A binder for this STAS domain-containing protein, from unclassified Candidatus Rokubacteria, faces a problem of mixed chemistry. The site is mostly helical, and its leucines and alanines lie among histidine, glutamine, threonine and arginine side chains. Covering the nonpolar surface releases water, which is favorable, but any polar group buried along the way needs a new partner.

Target sequence: MPWTLEPGRDAVRLTLSEQVDVVEAADLHRVLTELVHDRRGVAIDMSACAAIDCTTLQLLLAFRHARASGGASTTVTVAPGPVADTLRRLGLQALIGARA

Starting binder, a 94-residue minibinder: SREEVEKKAKLLFREVVEKDGYRGEIRLFKDEDGIIYVLQDVYDKDEDEPVLEGIQRSRDPDLALWLGLGFLEMFKLSDNPDSFIEYLKELVSR

Structure prediction before any mutation:
């Protein structure tokens, strides 16, 4: 999957490419599983993504829930456009898109 | 294909939720080879086509657990999701 993982001292940045909507769910699940127990904050940058599918959205929601249960922060950034519109239609903008 | 999964695999779990003008459905199947399938649809009640849809397959039951939790979070179904997730764990870990 085309993504970039930039680990830092206090935070990890996961940048998803514009092609996230064609990514195999198992591949995204694998990288998120590696991060779910990381004590650093995780910032997920989807600003380059032109679309999102149900699987990706659900994996991100589950990831954020699991990290919050362990007291770890997760932020998700999206650009204005189709992804933000989908989140707004589902009432999810405040949980994911508004946290940019 | 959805039709091929429905014919070849055993349904393990199905949940349908309606909330705030949306309808969501998640179904989990397992075939004879141990492949787990997760089929999902989300519809706006006023539209004929789904707002979101997905079909996923994997030998890793943890993927199904994450998708189930994501479905629960998407519809804001429970302040206390632990019993639902434990039930899914039992179904997919067999």
């Amino acid at each position: 999957m085309p993504w970039t993982l930039e680990p830092g001292r206090d935070a990890v940045r996961l940048t998803l490419s514009e092609q996230v909507d064609v990514v195999e769910a198992a591949d995204l699940h694998r990288v998120l599983t590696e991060l779910v127990h990381d004590r650093r904050g995780v910032a997920i940058d989807m600003s380059a993504c032109a679309a999102i599918d149900c699987t990706t959205l659900q994996l991100l929601l589950a990831f954020r829930h699991a990290r919050a249960s362990g007291g770890a922060s997760t932020t998700v950034t999206v650009a204005p456009g189709p992804v933000a519109d989908t989140l707004r239609r589902l009432g999810l903008q405040a949980l994911i898109g508004a946290r940019a | 294909s959805r039709e091929e999964v429905e014919k070849k695999a055993k349904l393990l779990f199905r949940e349908v939720v309606e909330k705030d003008g949306y309808r969501g459905e998640i179904r989990l199947f397992k075939d004879e080879d141990g492949i787990i399938y997760v089929l999902q649809d989300v519809y706006d009640k006023d539209e004929d086509e789904p707002v979101l849809e997905g079909i996923q397959r994997s030998r890793d039951p943890d993927l199904a657990l994450w998708l189930g939790l994501g479905f629960l979070e998407m519809f804001k179904l429970s302040d206390n999701p632990d019993s639902f997730i434990e039930y899914l764990k039992e179904l997919v870990s067999r």

Every structure and binding effect described here is computed, not measured.

At the start, the binder's second helix lays L63, W66, L67 and M74 against the target's helices, while D62 and E73 hydrogen-bond to target H29 and H65. The binder's strands reach target C54, T55, R89 and L90. Each round mutates the parent sequence, the best design so far, and only a predicted improvement is carried forward.

## Round 1: L67F and E73G

Introduce L67F and E73G, both in the second helix, and what you get is a large decline in predicted binding. F67 keeps the leucine's contacts with target T55 and L59 and adds A25 and Q58, though binder L63 loses A25. G73 gives up the glutamate's hydrogen bond to target H65 and only grazes L61 and L92. Glycine also tends to destabilize helices, but the two mutations cannot be judged separately.

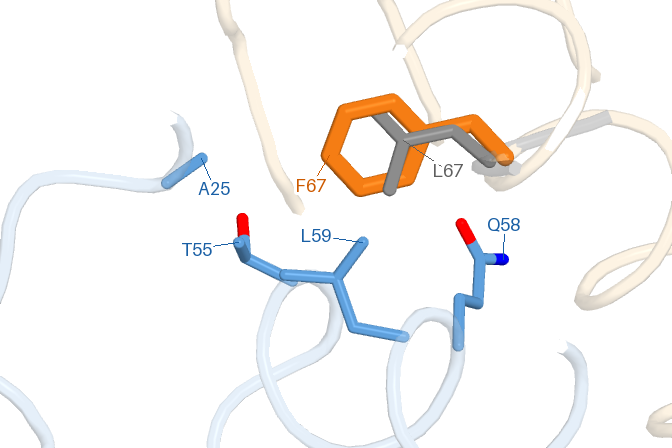
L67F beside target A25, T55, Q58 and L59, with the old side chain gray, the new one orange and target residues blue. In every panel, a dashed line is a polar contact in that particular model; the text counts only contacts that most of the models share.

## Round 2: Q56F

With Q56F, in the fourth strand, the modelled association seems to improve. The glutamine touches target A25 and hydrogen-bonds to T55, whereas the phenylalanine has no lasting contact. Instead, the binder shifts. Its Y22, Q40 and V51 lose contacts, but L63 reaches target A26, and loop residues S78 and D79 hydrogen-bond to the backbone of target L90 and G91. Removing the glutamine may free the binder to settle differently. Q56F joins the parent sequence.

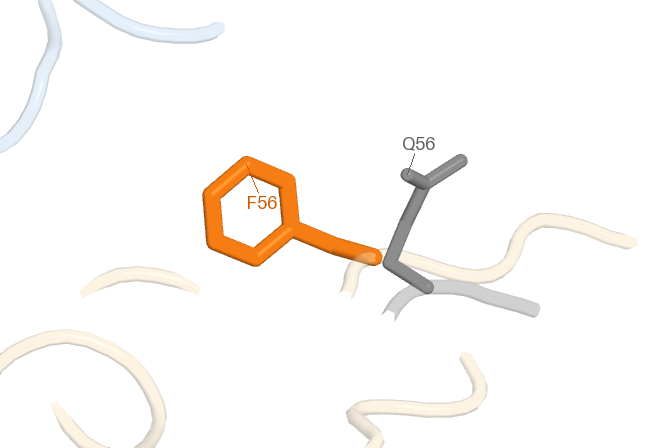
Q56F, with the old binder laid onto the new pose and no target residue close enough to draw.

## Round 3: L67Y

The L67Y variant is predicted to bind neither more strongly nor more weakly than the parent sequence. The tyrosine still meets target T55 and trades L59 for Q58. An aromatic ring evidently fits here, without apparent benefit, and the leucine stays.

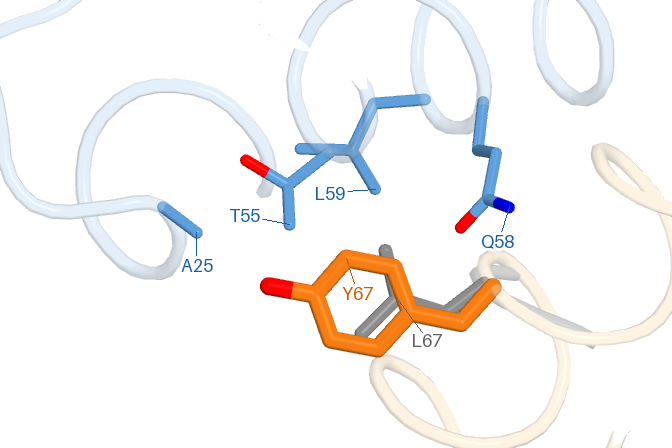
L67Y with target A25, T55, Q58 and L59.

## Round 4: W66Y

Introduce W66Y and predicted binding falls sharply. In the parent, this second-helix tryptophan spans target H29, L32, T33, V36, L59, A62 and F63. The variant cannot be placed reliably on the target, so its contacts are unknown. Tyrosine's smaller ring probably covers this largely nonpolar patch less well, and its hydroxyl may be costly to bury.

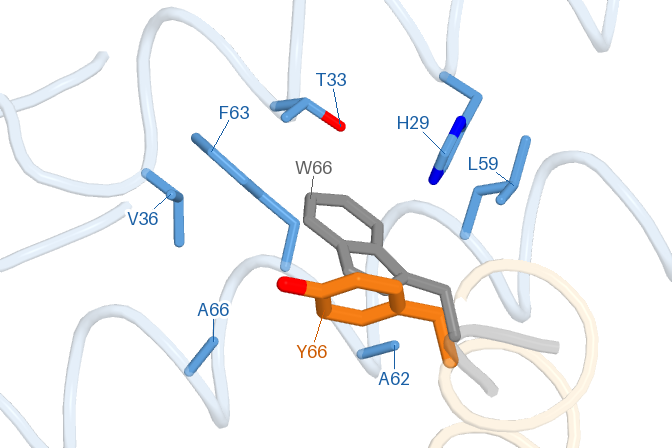
W66Y with target H29, T33, V36, L59, A62, F63 and A66.

## Round 5: F84M

With F84M, in the third helix, the computed association seems to strengthen. Both side chains lie against target L90, but now binder M74 also reaches that leucine, and binder S83 hydrogen-bonds to the backbone of target R89. A flexible methionine may let its neighbors draw closer than a rigid ring does. F84M is carried forward.

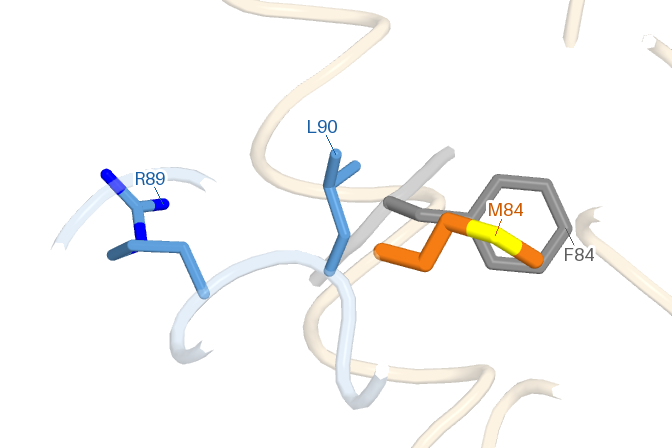
F84M beside target R89 and L90.

## Round 6: E86D

Built from the new parent, the E86D variant is expected to bind about equally well. Neither acid at this third-helix position holds a contact with the target, so shortening the side chain while keeping its charge has little to disturb.

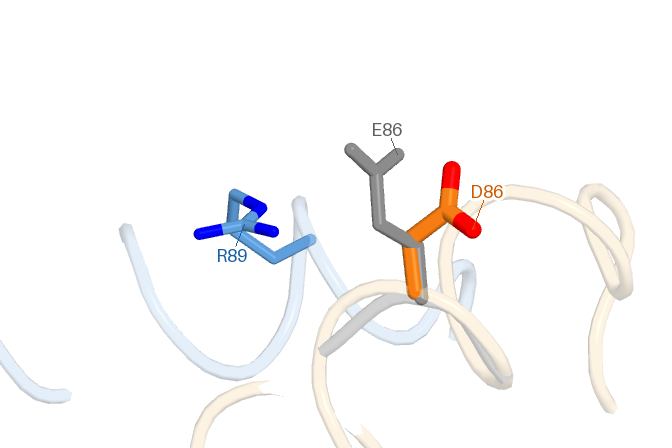
E86D with target R89.

## Round 7: L67A

Introduce L67A and there is no real shift in predicted binding. The leucine touches target T55 and L59, with a backbone hydrogen bond to Q58, while the alanine merely brushes Q58 and L59. Binder F56 and L63 pick up T55 and L59 respectively, which may compensate. With tyrosine also tolerated, position 67 appears undemanding about size.

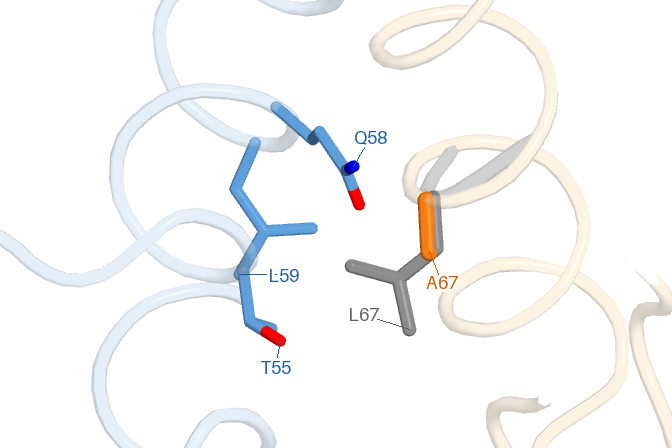
L67A with target T55, Q58 and L59.

## Round 8: E73F and S78H

With E73F and S78H, the modelled association seems to deteriorate severely, and no dependable binding arrangement emerges. The pair removes both the glutamate's hydrogen bond to target H65 and the loop serine's bond to the backbone of target L90. Histidine may be too bulky for a close approach to that backbone, although neither mutation is tested alone.

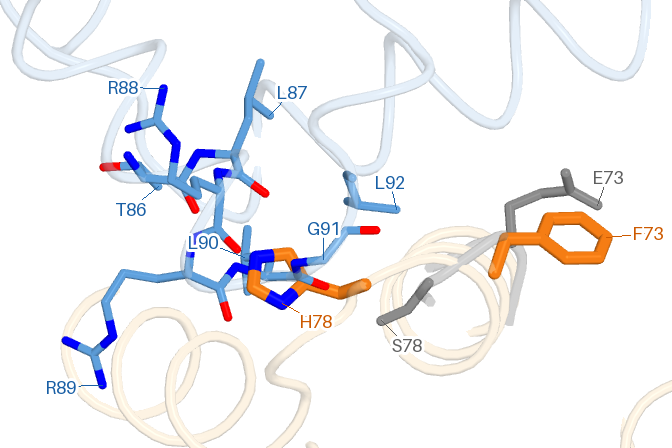
S78H and E73F, with the variant laid onto the earlier design's pose, and target T86, L87, R88, R89, L90, G91 and L92.

## Round 9: G70P

The G70P variant is predicted to be much the weaker binder. The glycine sits in the middle of the second helix, lightly touching target Q58, L61 and A62, and the proline variant finds no trustworthy placement. Proline lacks the amide hydrogen that a helix needs, so it probably distorts the segment carrying binder W66 and M74.

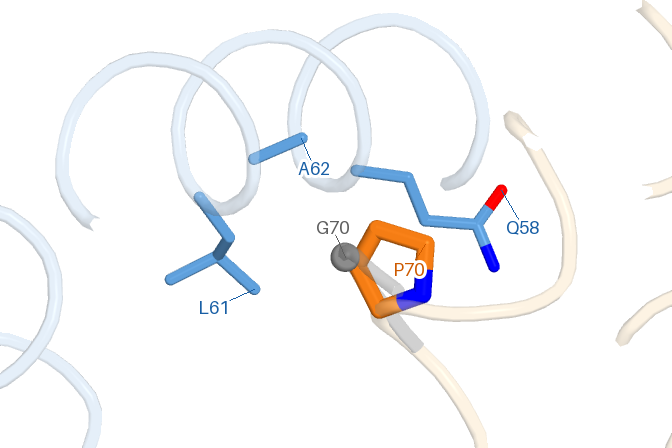
G70P facing target Q58, L61 and A62.

## Round 10: L88F

Introduce L88F, in the third helix, and predicted binding stays level. The ring rests against target C54, which the leucine scarcely reaches. Binder Q40 gains a hydrogen bond to target Q58 and M84 reaches target L92, but binder D62 loses H29 and F71 loses Q58. The gains and losses may simply cancel.

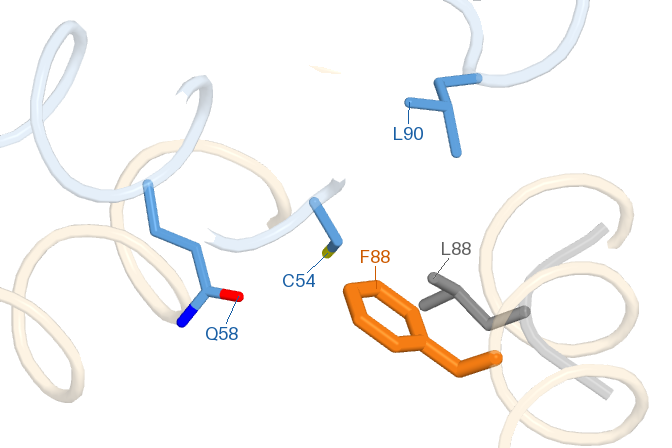
L88F with target C54, Q58 and L90.

## Round 11: Q40A

With Q40A, in the third strand, the computed association seems to hold. In this parent the glutamine makes only glancing contact with target Q58, and the alanine makes none that persists. So marginal a contact appears to be dispensable.

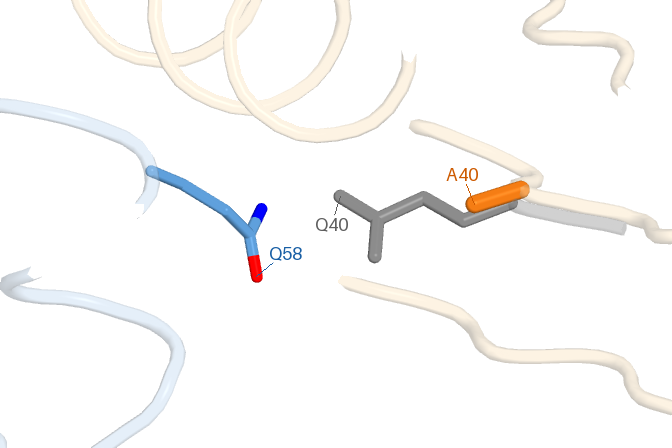
Q40A with target Q58.

## Round 12: E73Y

The E73Y variant is expected to match the parent sequence in affinity. Tyrosine preserves the contacts with target L61 and H65, including the hydrogen bond to the histidine, and adds A62. Elsewhere, binder M84 gains target L92 and F71 loses Q58. Position 73 thus seems to need no charge and to have room for a ring, which casts more suspicion on S78H in round 8.

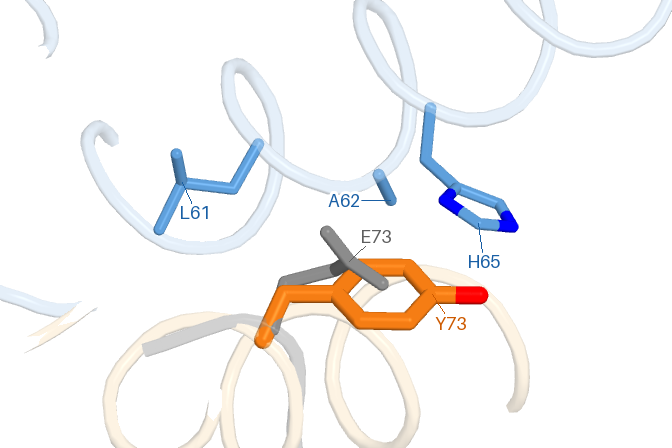
E73Y beside target L61, A62 and H65.

## Round 13: M74S

Introduce M74S and the result is a decline in predicted binding. The methionine reaches from the second helix to target Q58, L61 and L90, whereas serine only skims L61 and L92. Binder Y87 and E90 also lose hold of target R89, despite a new hydrogen bond from Y87 to the backbone of target I52 and a contact between M84 and target L92. A short polar side chain probably leaves the space between the target's leucines underfilled.

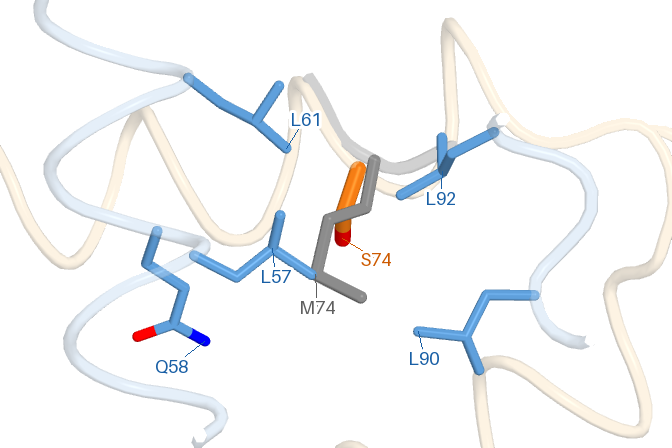
M74S with target L57, Q58, L61, L90 and L92.

## Round 14: G70A and F71I

With G70A and F71I, neighbors in the second helix, the modelled association seems to worsen greatly. A70 now presses against target Q58, while I71 loses most of the phenylalanine's contact with it. Binder L67 moves from target T55 to Q58, and D62 loses H29. The added methyl may push the helix out of place, or the branched isoleucine may suit it poorly; the pair leaves this unresolved.

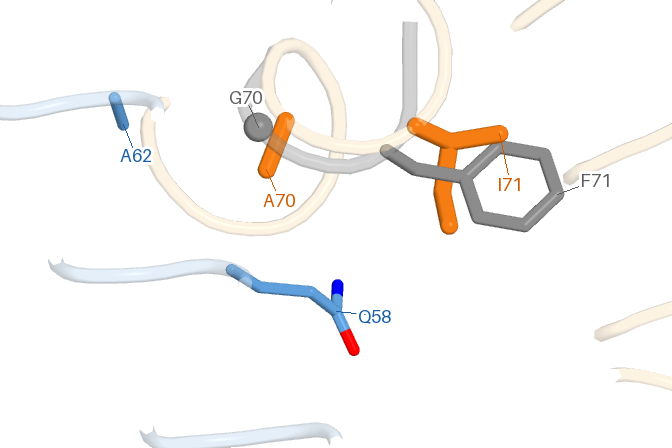
G70A and F71I with target Q58 and A62.

## Round 15: D62S and E73L

The variant with D62S and E73L is predicted to be neither stronger nor weaker than its parent. Serine keeps the hydrogen bond to target H29, with less surrounding contact. Leucine still lies against target L61 and H65 but cannot hydrogen-bond to the histidine, and binder F71 loses target Q58. Neither acid appears essential, and at position 73 covering the surface may be enough.

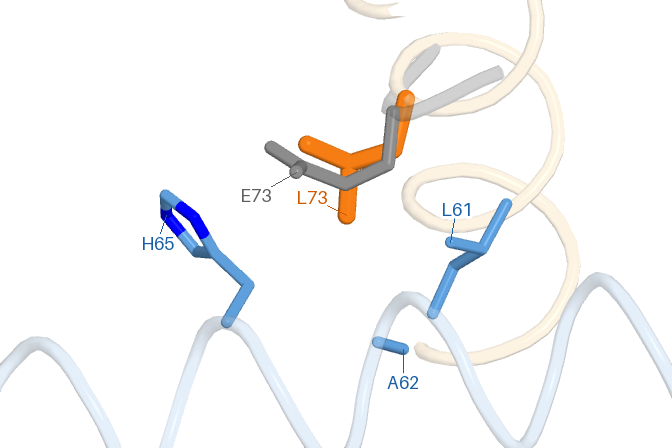
E73L beside target L61, A62 and H65.

## Round 16: G54M and L69D

Introduce G54M and L69D and what you get is an improvement in predicted binding. Neither position has a lasting target contact in the parent. Now M54 extends from the fourth strand to target C54, a nonpolar match, and D69 in the second helix hydrogen-bonds to target H65. Binder Q40 also bonds to target Q58, F56 meets T55 and L63 meets L59, while F71 loses Q58. Either mutation could account for the gain, and both enter the parent sequence.

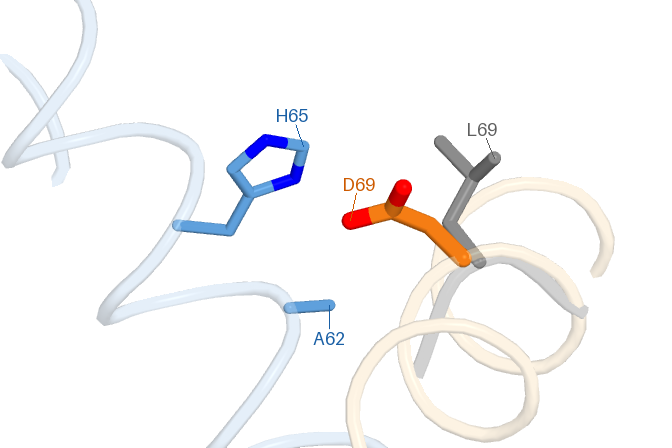
L69D with target A62 and H65.

## Round 17: E90G

With E90G, in the third helix, the computed association seems unchanged. The glutamate's salt bridge to target R89 disappears, and glycine offers nothing in its place. Such an ion pair may be worth little because water solvates both charges well when they are apart.

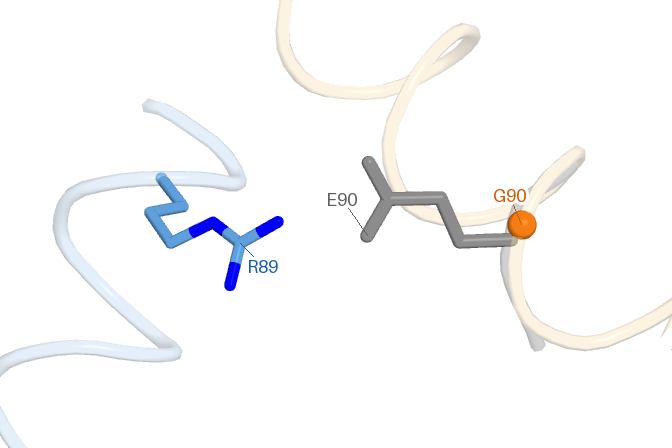
E90G with target R89.

## Round 18: F56S

The F56S variant is expected to bind about as well as the parent sequence. Serine loses the ring's contact with target T55. Binder M54 also loses target C54, and L67 exchanges its T55 contact for a backbone hydrogen bond to Q58. The tolerance suggests that round 2 owes more to removing glutamine than to adding a ring, although the parent has changed since then.

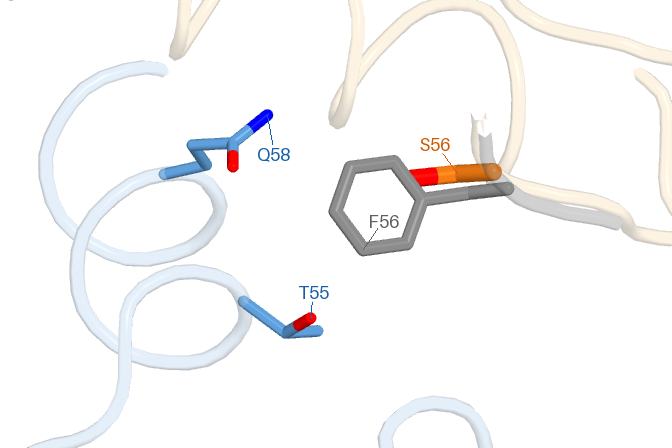
F56S with target T55 and Q58.

## What the target asks of a binder

The best design carries G54M, Q56F, L69D and F84M. It is predicted to bind far better than the starting design, and its interface is modelled with confidence.

Final sequence: SREEVEKKAKLLFREVVEKDGYRGEIRLFKDEDGIIYVLQDVYDKDEDEPVLEMIFRSRDPDLALWLGDGFLEMFKLSDNPDSMIEYLKELVSR

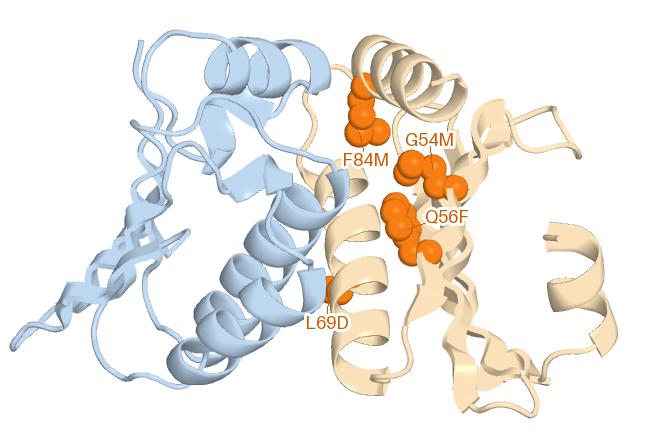
The final complex, with the target pale blue, the binder pale orange and side chains that differ from the start as orange spheres.

The predictions favor an intact second helix with tryptophan at binder position 66, covering the patch around target L32, V36, L59 and F63, and a long nonpolar side chain at 74, between target L61 and L90. Methionine is preferred to phenylalanine at 84, also against target L90. Nearby, binder S78, D79 and S83 hydrogen-bond to the target backbone from R89 to G91, though their separate contributions are untested. M54 against target C54 and D69 against target H65 are favored as a pair.

There is more freedom elsewhere. Binder position 67 accepts alanine, leucine or tyrosine, 73 accepts glutamate, tyrosine or leucine, and 56 does as well with serine as with phenylalanine, which outperforms the original glutamine. The charges at 62 and 90 appear optional.

The predictions argue against tyrosine at 66, serine at 74 and proline at 70, where glycine remains the safest choice. They also disfavor L67F with E73G, E73F with S78H, and G70A with F71I, without singling out either member of each pair. Overall, they favor well-fitted nonpolar side chains on the target's hydrophobic patches, while several individual polar contacts can be given up at little cost.